Target, an ankyrin repeat family protein from Amygdaloideae: MATDLEDEHIVEELVQLMSEEDLELKDNEGWTALALAAQRGNIKMVECMVRKSKKILSIPTEEENMTPILHASINEHWDVVDYLYSVTPLQDLMPEKGPYGATLLRNFIIGMKFGSLPSKI

Starting binder, an 88-residue minibinder: SDKERLLDLLIEVVDLLLEMLEEDEEEKEELSKEIDETLEEIKEAGGGYDPKKMKEFIERAKRIQESKSKDAPSELVQVLMEIAFYIR

Here is the predicted structure of the unmutated complex.
Amino acid sequence: MATDLEDEHIVEELVQLMSEEDLELKDNEGWTALALAAQRGNIKMVECMVRKSKKILSIPTEEENMTPILHASINEHWDVVDYLYSVTPLQDLMPEKGPYGATLLRNFIIGMKFGSLPSKI
Amino acid sequence: SDKERLLDLLIEVVDLLLEMLEEDEEEKEELSKEIDETLEEIKEAGGGYDPKKMKEFIERAKRIQESKSKDAPSELVQVLMEIAFYIR
Repeated sequence: MATDLEDEHIVEELVQLMSEEDLELKDNEGWTALALAAQRGNIKMVECMVRKSKKILSIPTEEENMTPILHASINEHWDVVDYLYSVTPLQDLMPEKGPYGATLLRNFIIGMKFGSLPSKI
Repeated sequence: SDKERLLDLLIEVVDLLLEMLEEDEEEKEELSKEIDETLEEIKEAGGGYDPKKMKEFIERAKRIQESKSKDAPSELVQVLMEIAFYIR
């Protein structure tokens, strides 16, 4: 994983070496690379991966059954949430087996109420 | 504020939908009525935003509710999601 140093070029190069199929793979814990990047708030990695594959936007983690945007929202990475929302078809924001995307919506609203999200005019 | 009230009302609809997943048909009917009432409150509370846009959202939500489709709950969440991102 990333160090305290900013390794944007190294991260981008690593993502460029991955195929679209590589990005779809889950690790031993059931996580895709996108889900990990979203959870950690790494906007640059998220952008790089999504430019290679849109399919990964809707792949949920195994145990949690949560898509990458939901992992970002739970961890309050609102820049990642905004980006993923802008590039994800609305129907893909919701887990296939989830509670109708209600959890994502609730987390987003809570973030707005308690000032976690940037102000908008 | 209009935003704070809208956020409270949106949470209320979300919580009613989540409750519906666990209830029998009689209780679902009562929850559906509460959802319809809350949607009207959202329409009325949206005056600080484009009234035409808010009316359009709520009319979509009400048509989804009236359809009684098996897909209606997920379709309603989608409309509520659009509202939330619109008002943020």

The site is a mostly helical surface, with the target's P99, A102, R106, I109 and K113 facing binder helix 1 and its Y85, L90, L105 and F108 facing helix 4. All structures and outcomes here are computed predictions, unverified by experiment. Each variant is compared with the template, the best design so far, initially the starting binder.

Problem: What does L21->W do in binder helix 1?

Solution: Predicted affinity is about the same. Leucine touches the target's P99, and tryptophan adds G98 and A102 without evident benefit. The template stays.

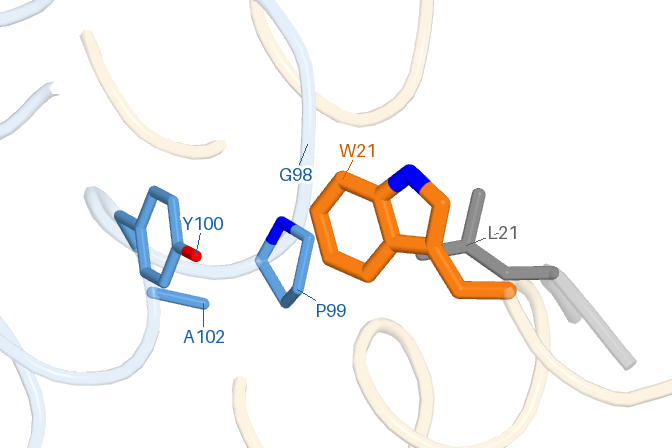
L21->W near the target's G98, P99 and A102, with the old side chain gray, the new one orange and target residues blue. Only one of the repeated predictions is pictured each time, with dashes for its possible hydrogen bonds; the description keeps to bonds found in a majority of the models.

Problem: How does A84->Y fare in binder helix 4?

Solution: It is predicted to diminish binding and is dropped. Alanine rests against the target's F108, while the tyrosine variant cannot be placed reliably. The ring may be too bulky here.

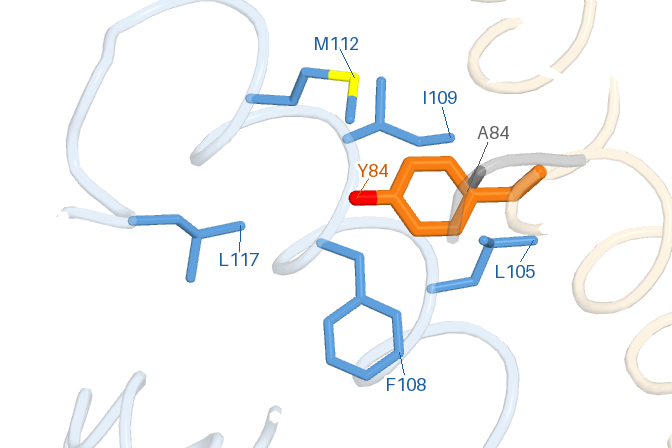
A84->Y near the target's L105, F108 and M112.

Problem: What follows from P73->W, also in helix 4?

Solution: Predicted binding holds level. Proline has no consistent partner, whereas tryptophan reaches the target's P95 and A102. Added contact again brings no advantage, and proline remains.

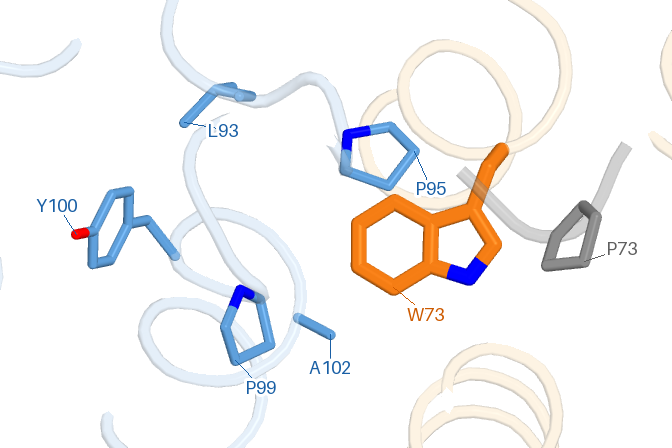
P73->W near the target's P95 and A102.

Problem: What about P73->Y/L80->F/F85->S, all in that helix?

Solution: Predicted affinity scarcely moves, so the template stands. Tyrosine hydrogen-bonds to the backbone of the target's A102, and phenylalanine keeps leucine's contact with L105. Serine gives up most of the old ring's packing on the target's V81, Y85 and F108. These effects may offset each other.

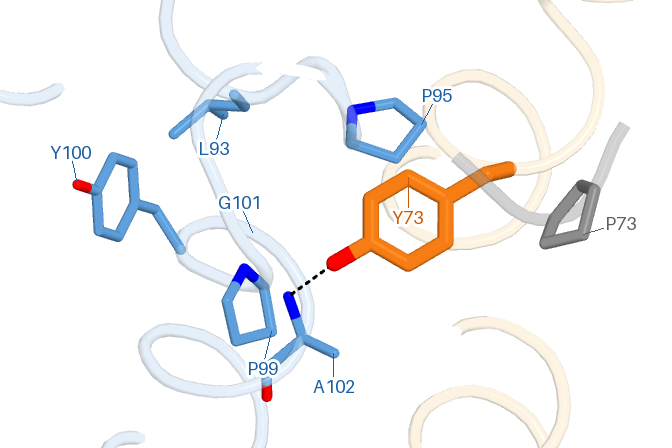
P73->Y near the target's G101 and A102.

Problem: How does helix 1 respond to L7->K/L10->Y/L21->Y?

Solution: The result is a large predicted loss, with no dependable bound structure, and the variant is discarded. Binder L7 normally nestles against the target's I109, M112 and K113, where lysine could bring charge repulsion. The tyrosines, replacing leucines near the target's I109 and P99, may also contribute.

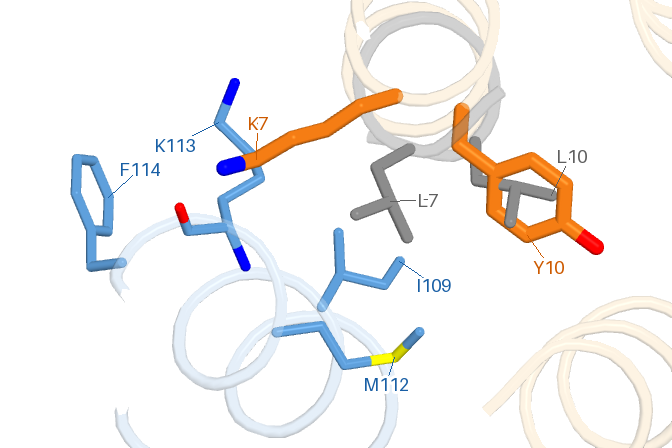
L7->K/L10->Y near the target's I109, M112 and K113, with the variant superimposed on the earlier design's pose.

Problem: What happens with I11->L/P73->E/E82->D, spanning helices 1 and 4?

Solution: Predicted affinity is higher, and this becomes the template. Position 11 shifts from the target's I109 and K113 to R106, I109 and I110. The shorter acid at binder position 82 trades contact with the target's L90 for a hydrogen bond to Y85, while binder E73 finds no stable partner. No single change can be credited.

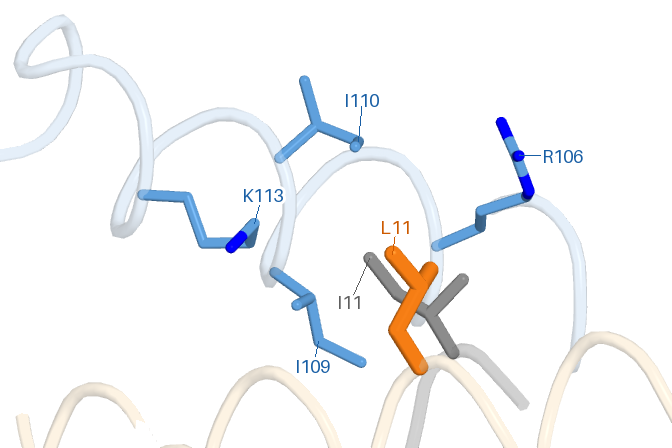
I11->L among the target's R106, I109, I110 and K113.

Problem: What does A84->R do to the new template?

Solution: It is predicted to diminish binding sharply, so alanine stays. Arginine reaches beyond the target's F108 to L105 and M112, but binder L11 and V77 lose hydrophobic contacts. A long, charged side chain probably crowds this nonpolar patch.

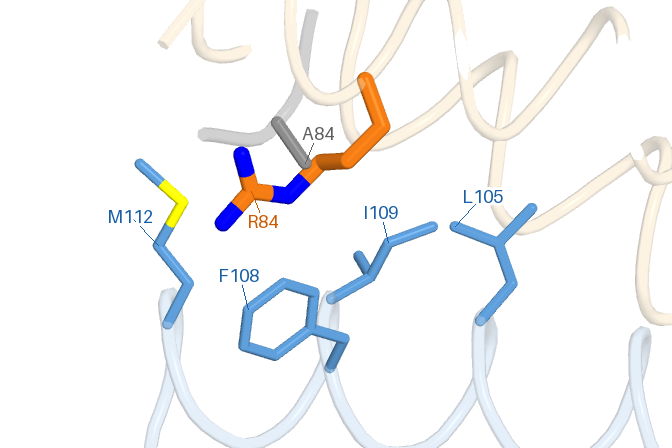
A84->R near the target's L105, F108 and M112.

Problem: How does L18->Y/V77->Y/A84->V compare, across both helices?

Solution: This is a predicted loss and is set aside. Position 18 loses the target's P99 and A102, and position 77 loses L105, which valine at 84 now touches along with F108 and I109. All three side chains grow, possibly spoiling the fit, but their effects cannot be separated.

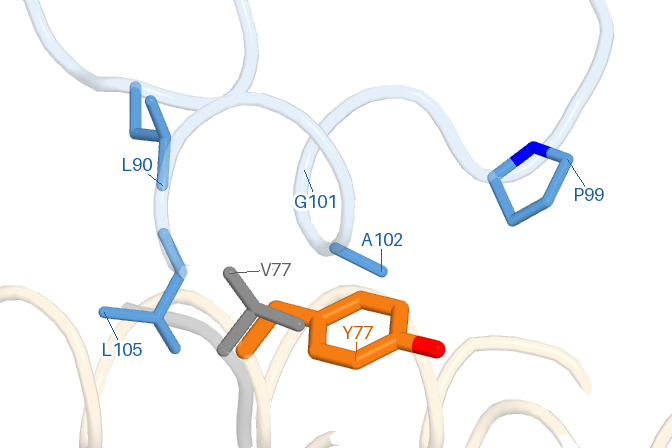
V77->Y near the target's G101, A102 and L105.

Problem: What is the effect of M81->F in helix 4?

Solution: Predicted affinity is lower, and methionine is kept. Phenylalanine retains the target's Y85, L104, L105 and F108 and adds L90, yet binder D82 loses its hydrogen bond. The rigid ring may fit less comfortably than a flexible chain.

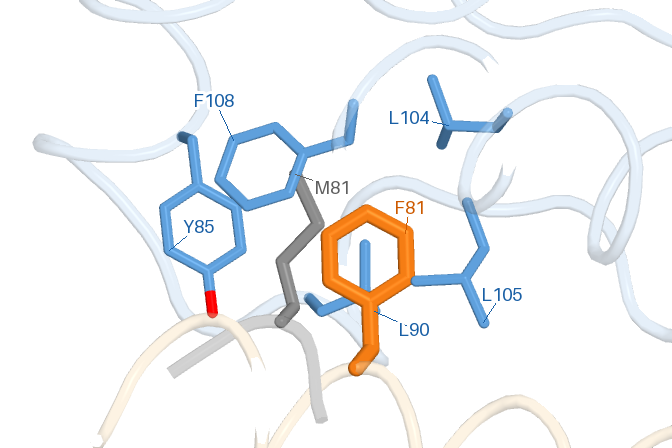
M81->F among the target's Y85, L90, L104, L105 and F108.

Problem: What comes of L21->I/M81->V/R88->H, reaching into the binder's terminal loop?

Solution: Together they are predicted to diminish binding and are not adopted. Isoleucine only grazes the target's P99, and valine loses L104 and F108. Histidine lacks arginine's salt bridge to the target's D82. Any of these could matter.

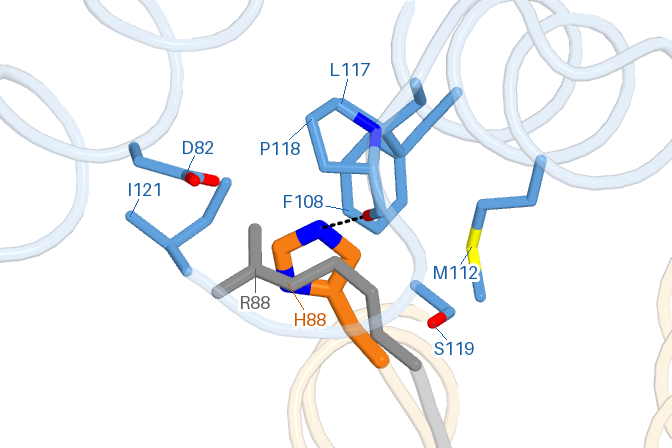
R88->H near the target's D82, F108 and M112.

Problem: How does M81->I fare alone?

Solution: A predicted loss leaves the template in place. Like valine, isoleucine touches the target's L90 but misses L104 and F108. Branching near the backbone seems a poor substitute for methionine's reach.

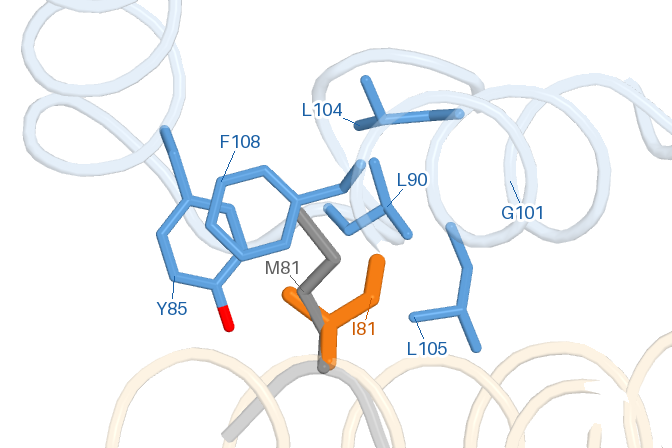
M81->I near the target's L90, L104, L105 and F108.

Problem: What does Q78->E do in helix 4?

Solution: Predicted binding is essentially unchanged, and glutamine stays. Its hydrogen bonds to the target's Y85 and L90 backbone give way to simple contact with L90, suggesting that they are dispensable.

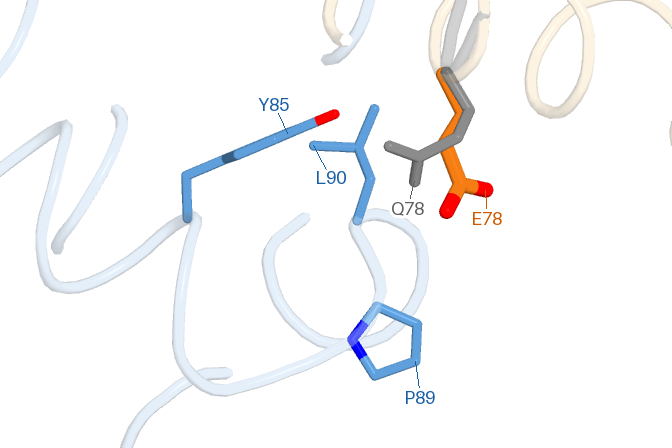
Q78->E near the target's Y85 and L90.

Problem: What happens with L21->F in helix 1?

Solution: It is predicted to boost binding and joins the template. The ring extends leucine's contact from the target's P99 to G98, and flat rings often pack well on proline and glycine. Tryptophan also reaches both without a gain, so contacts alone do not explain the difference.

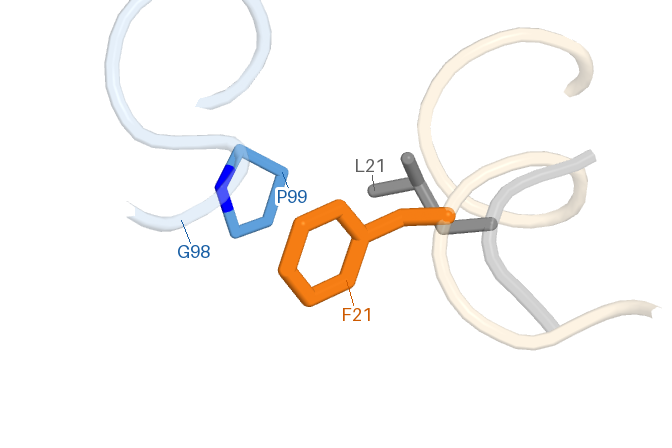
L21->F beside the target's G98 and P99.

Problem: What about D82->Y in binder helix 4?

Solution: Predicted affinity is lower, so aspartate remains. Tyrosine merely brushes the target's Y85, losing the hydrogen bond, and binder Q78 loses its bonds too. A compact hydrogen-bond acceptor appears better suited.

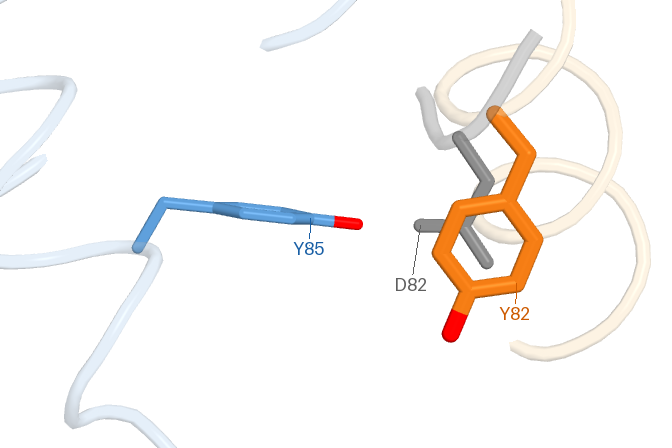
Binder D82->Y beside the target's Y85.

Problem: How does L18->F/Q78->L/R88->I perform, across both helices and the loop?

Solution: The predicted loss is large, and the variant is dropped. Phenylalanine adds the target's T103 and R106, but leucine cannot make glutamine's hydrogen bonds. Isoleucine keeps only the target's M112, losing the D82 salt bridge. That is a plausible cause, though it is never tested alone.

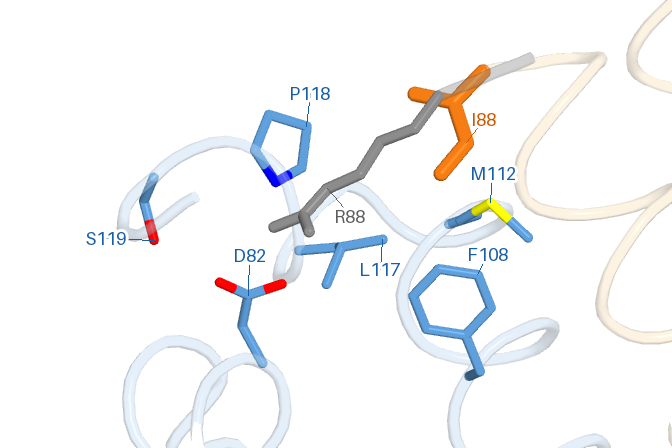
R88->I near the target's D82, F108 and M112.

Problem: What does V14->A do in helix 1?

Solution: It gives a predicted gain and is kept. Alanine still touches the target's L105 and R106 but releases A102. Binder L17 now meets the target's A102 and binder L10 its I109, although binder L11 and V77 lose contacts. The smaller side chain may let the helix settle more favorably.

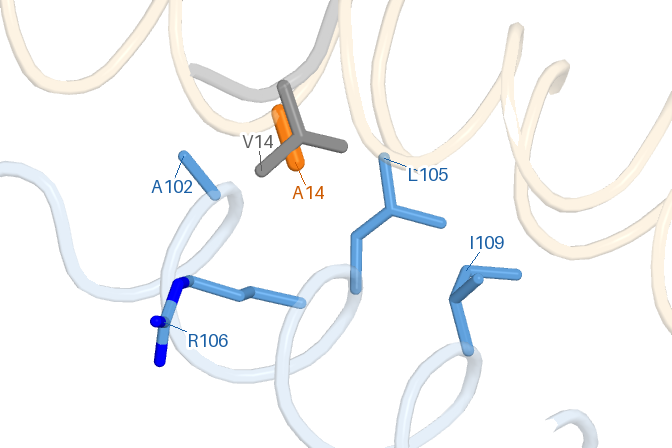
V14->A near the target's A102, L105, R106 and I109.

The best design carries I11->L/V14->A/L21->F/P73->E/E82->D, with much higher predicted affinity than the start and a confidently modelled interface: SDKERLLDLLLEVADLLLEMFEEDEEEKEELSKEIDETLEEIKEAGGGYDPKKMKEFIERAKRIQESKSKDAESELVQVLMDIAFYIR

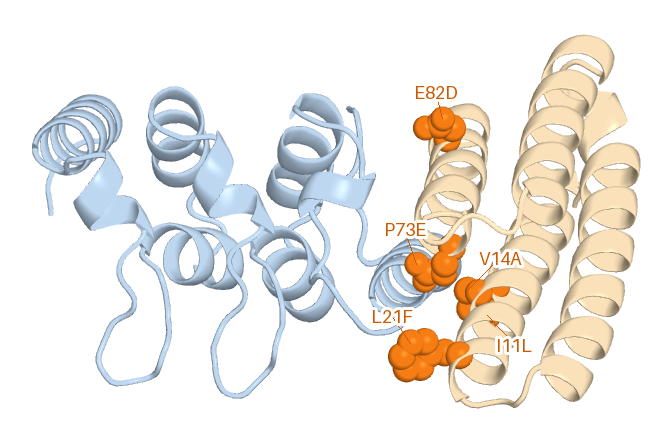
The final complex, target pale blue and binder pale orange, with side chains that differ from the start as orange spheres.

For this target, the predictions favor a closely fitted hydrophobic face. In binder helix 1, that means leucines at 7, 11 and 18, a small alanine at 14 against the target's L105 and R106, and phenylalanine at 21 over its G98 and P99. In helix 4, they favor flexible methionine at 81 and alanine at 84, both against the target's F108.

Around this core, binder D82 hydrogen-bonds to the target's Y85. Binder D8, D15 and R88 form salt bridges with the target's K113, R106 and D82, respectively, though none is tested in isolation. Binder positions 73 and 78 appear more tolerant. The predictions argue against bulk at binder position 84, rings or branches at 81, tyrosine at 82 and, less certainly, lysine at 7 or replacing R88.